# Editing a minibinder against the protease Prp

A glutamate projects from a strand of the target, placing a negative charge beside a stretch of nonpolar side chains. The target is the ribosomal processing cysteine protease Prp from Eubacteriales, and the binder is a helical miniprotein of 67 residues. All structures and binding outcomes described here come from computation, not from measurement.

Target sequence: MTTVTFHESNGRMDGVVVDGHSGYADAGSDIVCAAISSTVGLLECTLNEVLGLGAPVKVKEEEAHLSLRLPTGLSEANEHTSQNLMVGLMVYLQALSQEYPKNLIVLLDDDDED

Starting binder sequence: SVLERLRELYEEAMRLLEEEDDEKAAWKVISELLGYMVRHGGWEAFAEIRARLREFFRLVAERRERQ

Backbone model:
């Protein structure tokens, strides 16, 4: 089971965490894992290579863990683009989870600390 | 208003999920909600409905665990 958790704070999506293996098939033939990795990779590439935002990404391959955080202080245009990309990824992955409900779950979590 | 439409869509999605046990139909309505929010309400609307969206995702996860 791969868990993809989108994080938000004060109405702003500010990160995504991918955690765990999908359990669909062996590595190298796991199309669920490949779909998740490819779409998160597209997000990272758009944010960092195309828009140049420098969003920090942490990868822990041994733990099947990836996290990406959006920087603060973005221009209005980059803020709108990055938020739309986050929502688009969330919508896509939730739809994928309906095709593979035992392999992928999507969550939304509040990062605010009291 | 935008918020009224978003609430209507959320309530329909919850009805489909809880009363009809139709997760796929409920998700289609949530997808429409999210698209409408992005096109018309932006992030102010998201702040108003975020707790409801978190609850929807939580309920879907719980239902899948029971199956």
């Amino acid at each position: 089971m791969t868990t993809v958790t989108f994080h938000e704070s004060n109405g702003r999506m500010d990160g995504v965490v991918v955690d765990g293996h999908s359990g669909y098939a062996d590595a190298g033939s796991d199309i669920v894992c490949a779909a998740i990795s490819s779409t998160v990779g597209l997000l990272e590439c758009t944010l960092n290579e195309v828009l140049g935002l420098g969003a920090p990404v942490k990868v822990k391959e041994e733990e099947a863990h990836l996290s990406l955080r959006l920087p603060t202080g973005l221009s209005e245009a980059n803020e709108h683009t990055s938020q739309n990309l986050m929502v688009g990824l969330m919508v896509y992955l939730q739809a994928l989870s309906q095709e593979y409900p035992k392999n992928l779950i999507v969550l939304l979590d509040d990062d605010d600390e009291d | 208003s935008v918020l009224e439409r978003l609430r209507e869509l959320y309530e329909e999605a919850m009805r489909l999920l809880e009363e009809e046990d139709d997760e796929k139909a409920a998700w289609k309505v949530i997808s429409e909600l999210l698209g409408y929010m992005v096109r018309h309400g932006g992030w102010e609307a998201f702040a108003e409905i975020r707790a409801r969206l978190r609850e929807f995702f939580r309920l879907v996860a719980e239902r899948r665990e029971r199956q």

That glutamate is target E8, which initially pairs with binder R50 and R54. The binder's second helix lies along the target helix carrying V87, M90 and Q94, its third helix reaches the target strand around L107, and the loop between them supplies binder W43 and F46. Each variant edits the working design, meaning the best binder so far.

## K24R + A61K

Does K24R + A61K strengthen binding to the target?

Result: Yes, predicted binding is stronger, and this becomes the working design.

In helix 2, binder K24 only grazes target Q98. Arginine rests against that residue, hydrogen-bonds to its backbone and forms a salt bridge with target E99. In helix 3, the longer K61 keeps alanine's contact with target I105 and also reaches L107. Either edit could account for the gain.

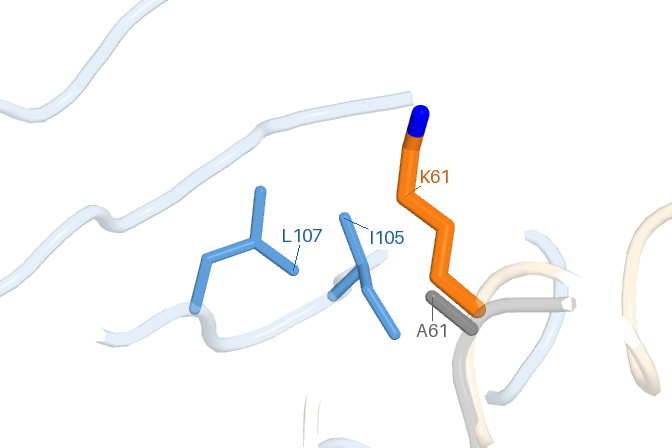
A61K beside target I105 and L107, with the old side chain in gray, the new one in orange and target residues in blue. Each close-up shows one of several predicted models, with close polar atoms joined by dashes; the discussion ignores those that don't recur across predictions.

## L59A

In which direction does L59A push binding?

Result: Downward, in the prediction, so L59 stays.

Neither side chain at this helix 3 position makes lasting contact with the target, and binder L34 even gains contact with target M90. The contacts do not explain the decline; leucine may support the binder's own fold.

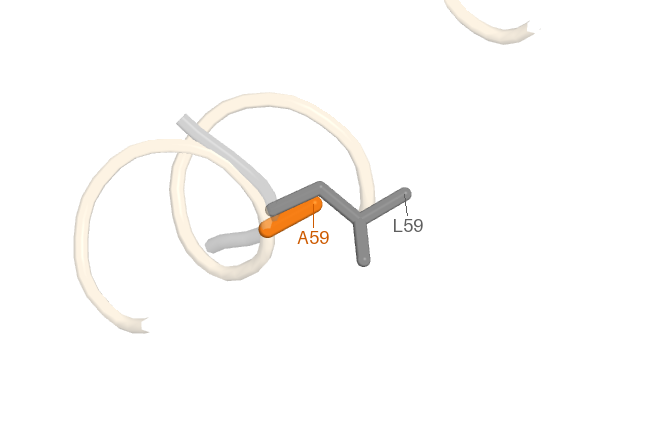
L59A, with no target residue near enough to be drawn.

## W27I

With W27I, does the binder become less sticky toward the target?

Result: No, it is predicted to become stickier, and the edit is kept.

Isoleucine in helix 2 touches target Q94 and Q98, just as tryptophan does. Elsewhere, binder L34 gains target M90 while binder F57 loses target V106. The smaller side chain may let the helices settle together more comfortably.

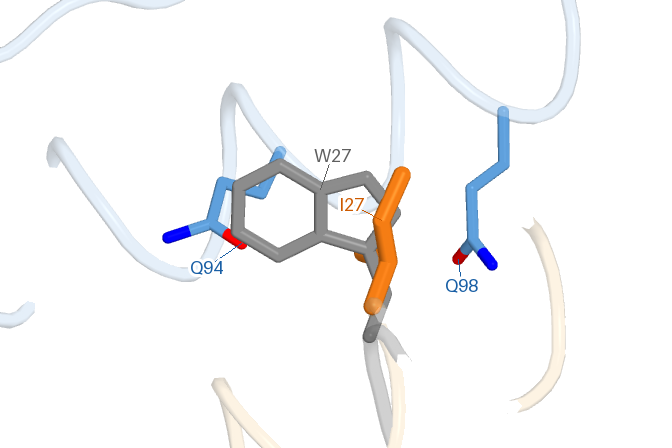
W27I beside target Q94 and Q98.

## L34Y + F46N + R54S

Is L34Y + F46N + R54S likely to be harmful to binding?

Result: Yes, severe harm is predicted, and the edits are dropped.

In the working design, binder L34 meets target M90 and V91, binder F46 covers target E8, G11, M13 and L108, and binder R54 forms salt bridges with target E8 and D110. The variant cannot be placed reliably on the target. Crowding, lost nonpolar surface and lost charge pairing are all possible causes.

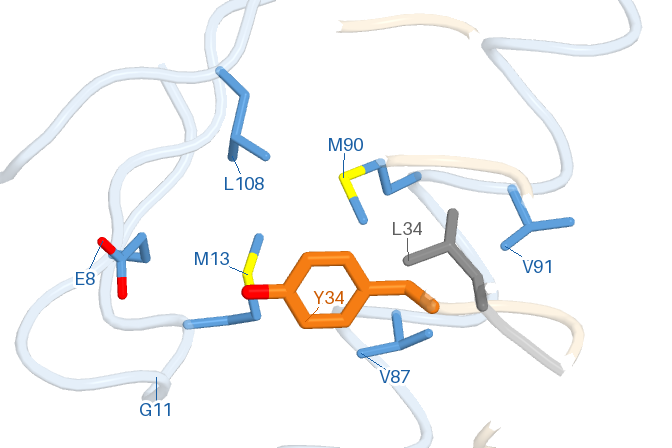
L34Y, with target residues including V87, M90 and V91.

## Y36E + A45E + F57Y

Does Y36E + A45E + F57Y impair binding?

Result: No, it improves modelled binding, and all three edits join the working design.

In helix 3, Y57 keeps phenylalanine's contacts with target M90, L107 and L108 and hydrogen-bonds to target Q94, as binder S31 now does too. Binder positions 36 and 45 have no stable target contact before or after. Among other shifts, binder W43 gains target E8 and R12, while binder R24 loses its salt bridge. No edit can be credited alone.

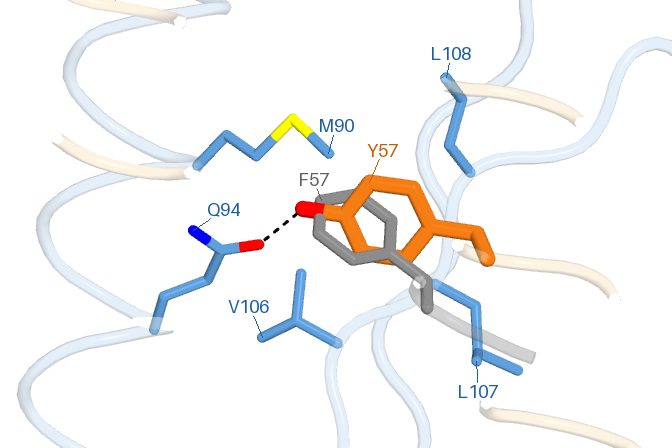
F57Y among target M90, Q94, V106, L107 and L108.

## W43E + E44T + R54N

Does W43E + E44T + R54N strengthen binding?

Result: No, computed binding gets far weaker, and the working design stands.

Binder W43 normally lies against target E8, R12, M13 and L108, while its loop neighbor E44 only brushes target G11. No dependable bound arrangement emerges for the variant. Putting an acid in place of the ring near target E8, while removing the salt bridges of binder R54, plausibly costs both packing and charge balance.

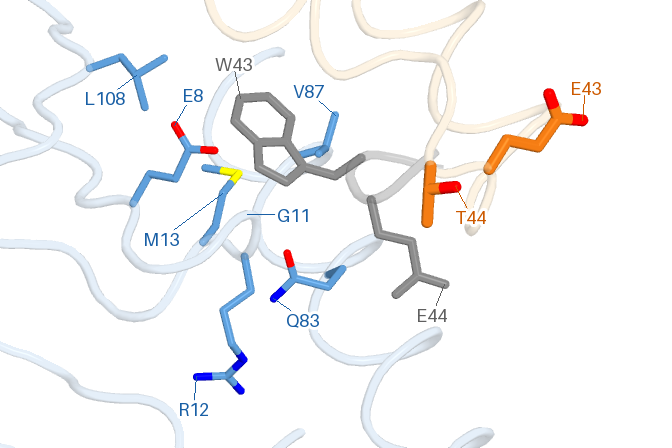
W43E + E44T laid onto the earlier design's pose, near target E8, G11, R12 and M13.

## R24Y + V38Y

In which direction does R24Y + V38Y push binding?

Result: Sharply downward, by prediction, so neither edit is kept.

Both sit in helix 2. Y24 retains contact with target Q98 and adds P101, while Y38 keeps valine's contact with target V87 and hydrogen-bonds to N84. These added contacts do not explain the loss. The missing positive charge or the bulk of the rings may matter.

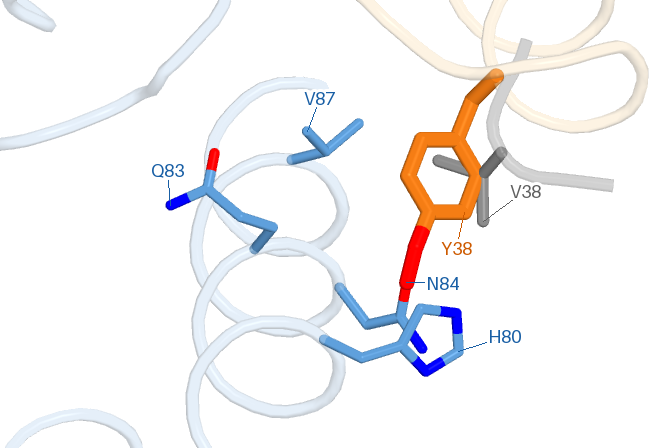
V38Y beside target H80, Q83, N84 and V87.

## K28R + L59A

With K28R + L59A, does the binder become less sticky?

Result: No, it is predicted to be about equally sticky, and the working design is unchanged.

In helix 2, R28 leans on target Q98, which lysine scarcely reaches, and position 59 still has no steady target contact. Binder E44 also gains a backbone hydrogen bond with target G11. Since L59A alone is unfavorable in an earlier design, the edits may offset each other.

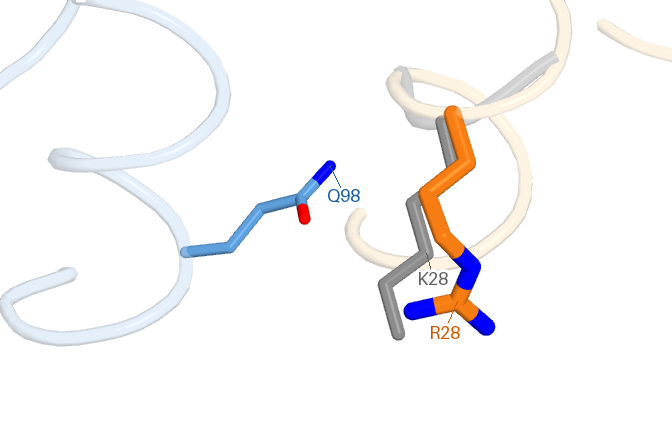
K28R beside target Q98.

## Y57F

Is Y57F likely to be harmful to binding?

Result: No, it is expected to be roughly neutral, and Y57 stays.

Without the hydroxyl, the hydrogen bond to target Q94 disappears, as does the one from binder S31. Phenylalanine still meets target M90, L107 and L108, and also rests against Q94 and V106. This suggests that the ring matters more than the hydroxyl, or that new packing compensates.

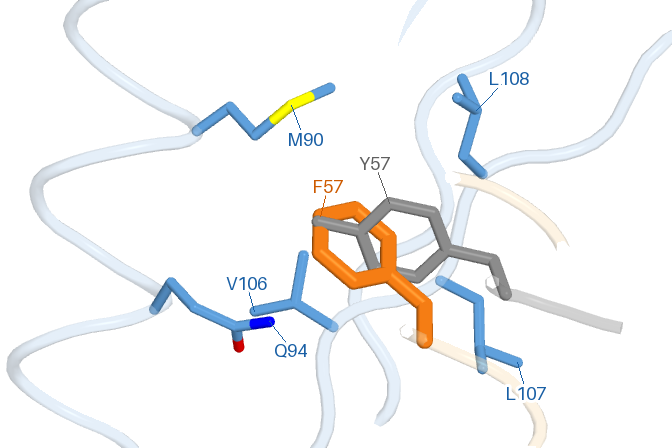
Y57F among target M90, Q94, V106, L107 and L108.

## G41T + R50Y + K61F

Does G41T + R50Y + K61F impair binding?

Result: Yes, predicted binding is badly impaired, and the variant is set aside.

Before the edits, binder G41 skims target H80, binder R50 pairs with target E8, and binder K61 touches target L107. Afterward, the binder's placement is uncertain. Tyrosine cannot replace the salt bridge, and threonine may strain a loop suited to glycine, but the effects cannot be separated.

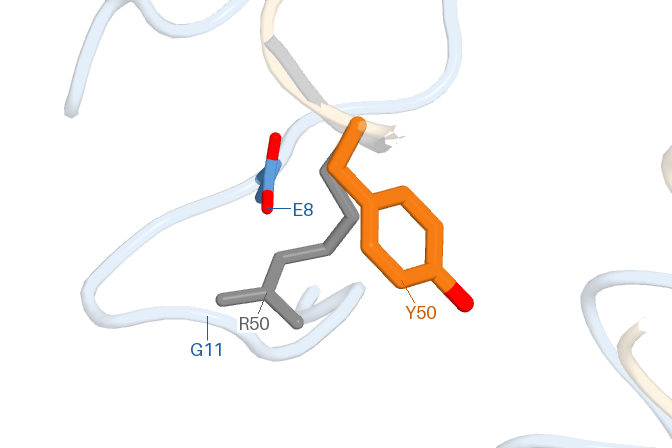
R50Y laid onto the earlier design's pose, near target E8 and G11.

## V60Y + R64W

Does V60Y + R64W strengthen binding?

Result: Yes, modelled binding strengthens, and both edits enter the working design.

Near the end of helix 3, V60 hardly reaches target I105 and L107, whereas tyrosine lies against both. W64 keeps arginine's contact with target I105 and adds M1. Broad aromatic side chains probably cover this nonpolar patch more fully, though each edit's share is unknown.

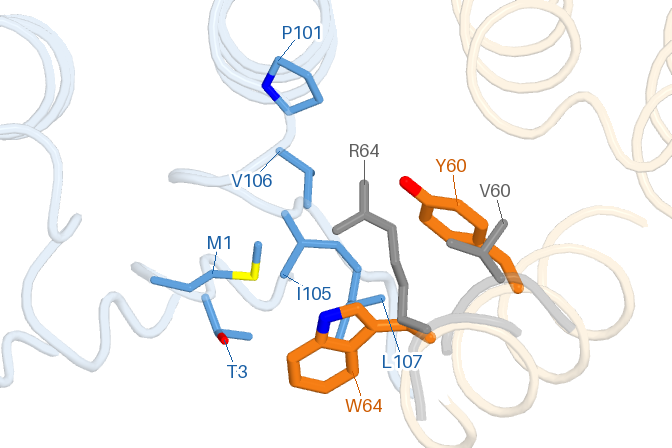
V60Y + R64W, with target residues including M1, I105 and L107.

## I27L + R50E + L53V

In which direction does I27L + R50E + L53V push binding?

Result: Steeply downward, as computed, so the edits are discarded.

In the working design, binder I27 touches target Q94, binder L53 grazes target L108, and binder R50 forms a salt bridge with target E8. The variant yields no trustworthy complex. Repulsion between E50 and target E8 is a reasonable suspect, although the two milder edits may contribute.

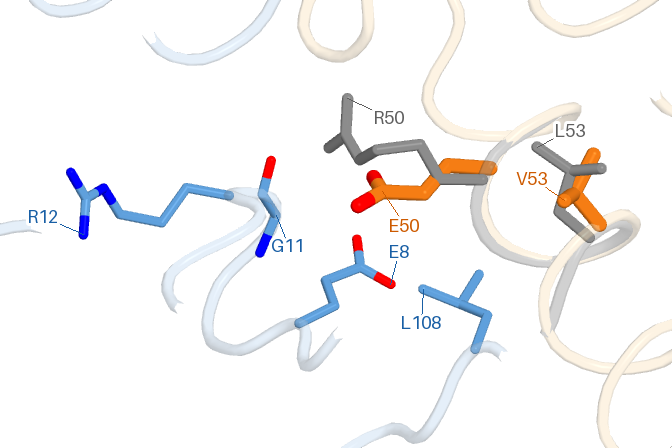
R50E + L53V laid onto the earlier design's pose, near target E8, G11, R12 and L108.

## I30V + Y60E

With I30V + Y60E, does the binder become less sticky?

Result: Yes, it is predicted to be less sticky, and the working design stands.

Position 30 in helix 2 only brushes target Q94 with either side chain. At position 60, glutamate gives up tyrosine's packing against target I105 and L107, leaving faint contact with L107. A charged group probably suits this patch poorly, though I30V is not ruled out.

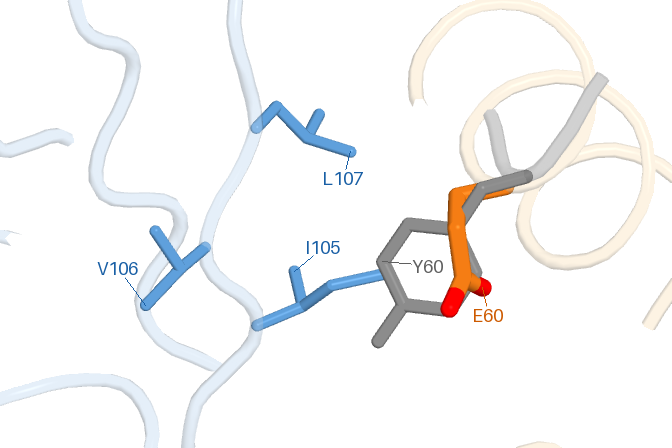
Y60E beside target I105, V106 and L107.

## V38M + W43T

Is V38M + W43T likely to be harmful to binding?

Result: Yes, it is expected to be very harmful, and neither edit is kept.

Binder V38 sits against target N84 and V87. Binder W43 spans target E8, M13, Q83 and V87 and hydrogen-bonds to the backbone of G11. The variant's contacts cannot be assigned with confidence. Threonine seems too small to fill the ring's place, and methionine may crowd the target helix.

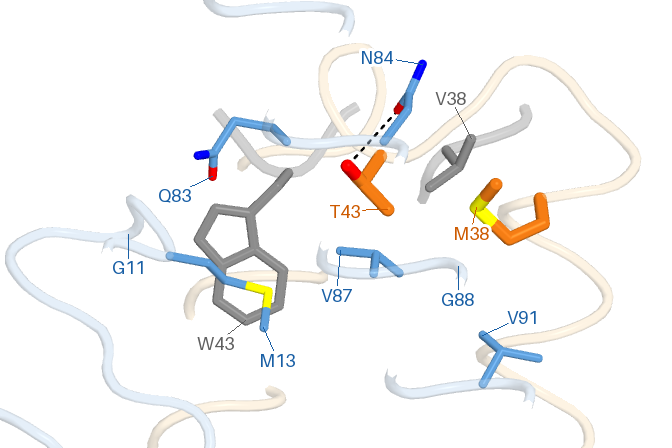
V38M + W43T, with target residues including M13, Q83, N84 and V87.

## R24Q + Y57A

Does R24Q + Y57A impair binding?

Result: Yes, modelled binding is greatly impaired, so R24 and Y57 remain.

Binder R24 hydrogen-bonds to the backbone of target Q98, and binder Y57 reaches from target M90 and Q94 across to L107 and L108. The variant finds no convincing position on the target. Alanine probably leaves a hollow where either aromatic ring fits, though R24Q may share responsibility.

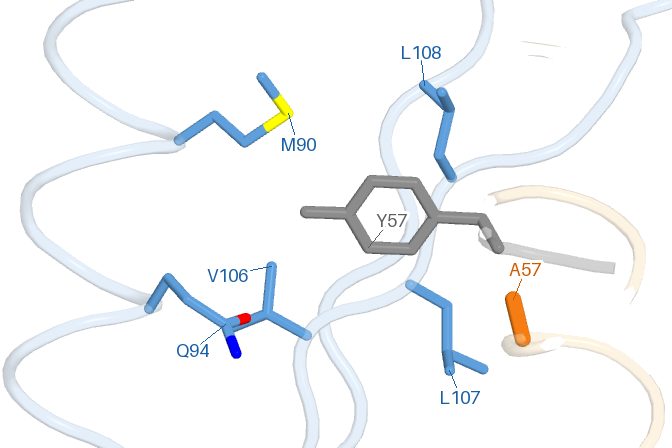
Y57A among target M90, Q94, V106, L107 and L108.

## S31F + L34Y

Does S31F + L34Y strengthen binding?

Result: No, predicted binding gets much weaker, and both edits are dropped.

On helix 2, S31 hydrogen-bonds to target Q94 and L34 fits against target M90 and V91. With rings at both positions, the bound arrangement becomes unreliable. Both variants containing L34Y fare very poorly, hinting at limited room, although neither isolates that edit.

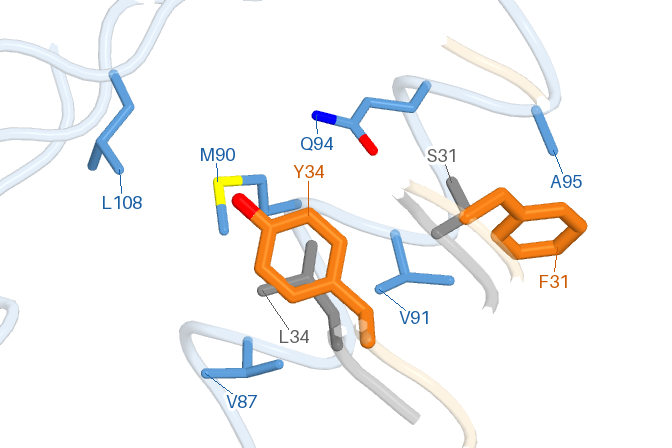
S31F + L34Y, with target residues including M90, V91 and Q94.

## S31G + Y57F

In which direction does S31G + Y57F push binding?

Result: Downward, according to the prediction, leaving the working design unchanged.

Both positions lose their hydrogen bonds to target Q94, while F57 retains target M90, L107 and L108. Y57F alone loses the same bonds at little cost in an earlier design, so suspicion falls on glycine, which may loosen helix 2 or leave a gap.

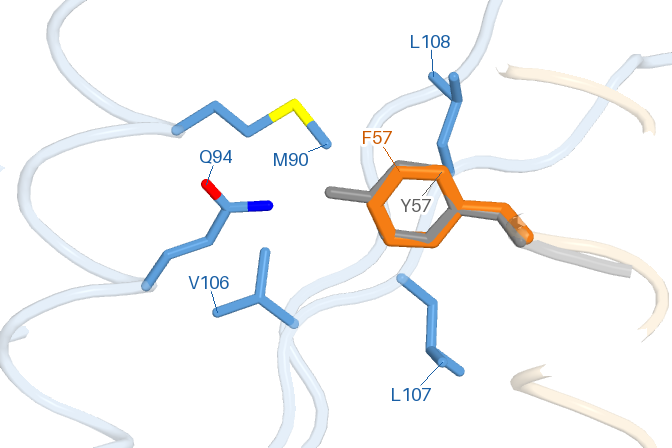
Y57F beside target M90, Q94, V106, L107 and L108.

## The final design and what the target wants

The best design is the one produced by V60Y + R64W. Relative to the start, it carries K24R + W27I + Y36E + A45E + F57Y + V60Y + A61K + R64W. Its predicted binding is far better, and its interface is modelled with confidence.

Final binder sequence: SVLERLRELYEEAMRLLEEEDDERAAIKVISELLGEMVRHGGWEEFAEIRARLREFYRLYKERWERQ

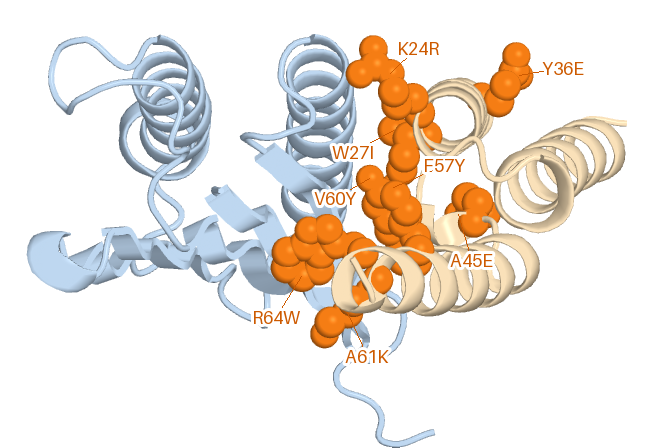
The final complex, with the target in pale blue, the binder in pale orange and side chains that differ from the start as orange spheres.

Along the target helix, the predictions favor compact binder side chains: isoleucine at 27, serine at 31, leucine at 34 and valine at 38, with arginine at 24 reaching target Q98. They favor aromatic rings elsewhere on the binder: tryptophan at 43 near target M13 and V87, tyrosine or phenylalanine at 57 between target M90 and L108, and tyrosine at 60 with tryptophan at 64 around target I105. Binder arginines at 50 and 54 complement the acidic patch of target E8 and D110.

The predictions disfavor bulky rings at binder positions 31, 34 and 38, glycine at 31, small replacements at 43 or 57, acids at 43, 50 or 60, and loss of the arginines facing target E8. These warnings rest on combined edits, so each is an inference. The predictions also favor keeping binder L59, even though it makes no steady contact with the target.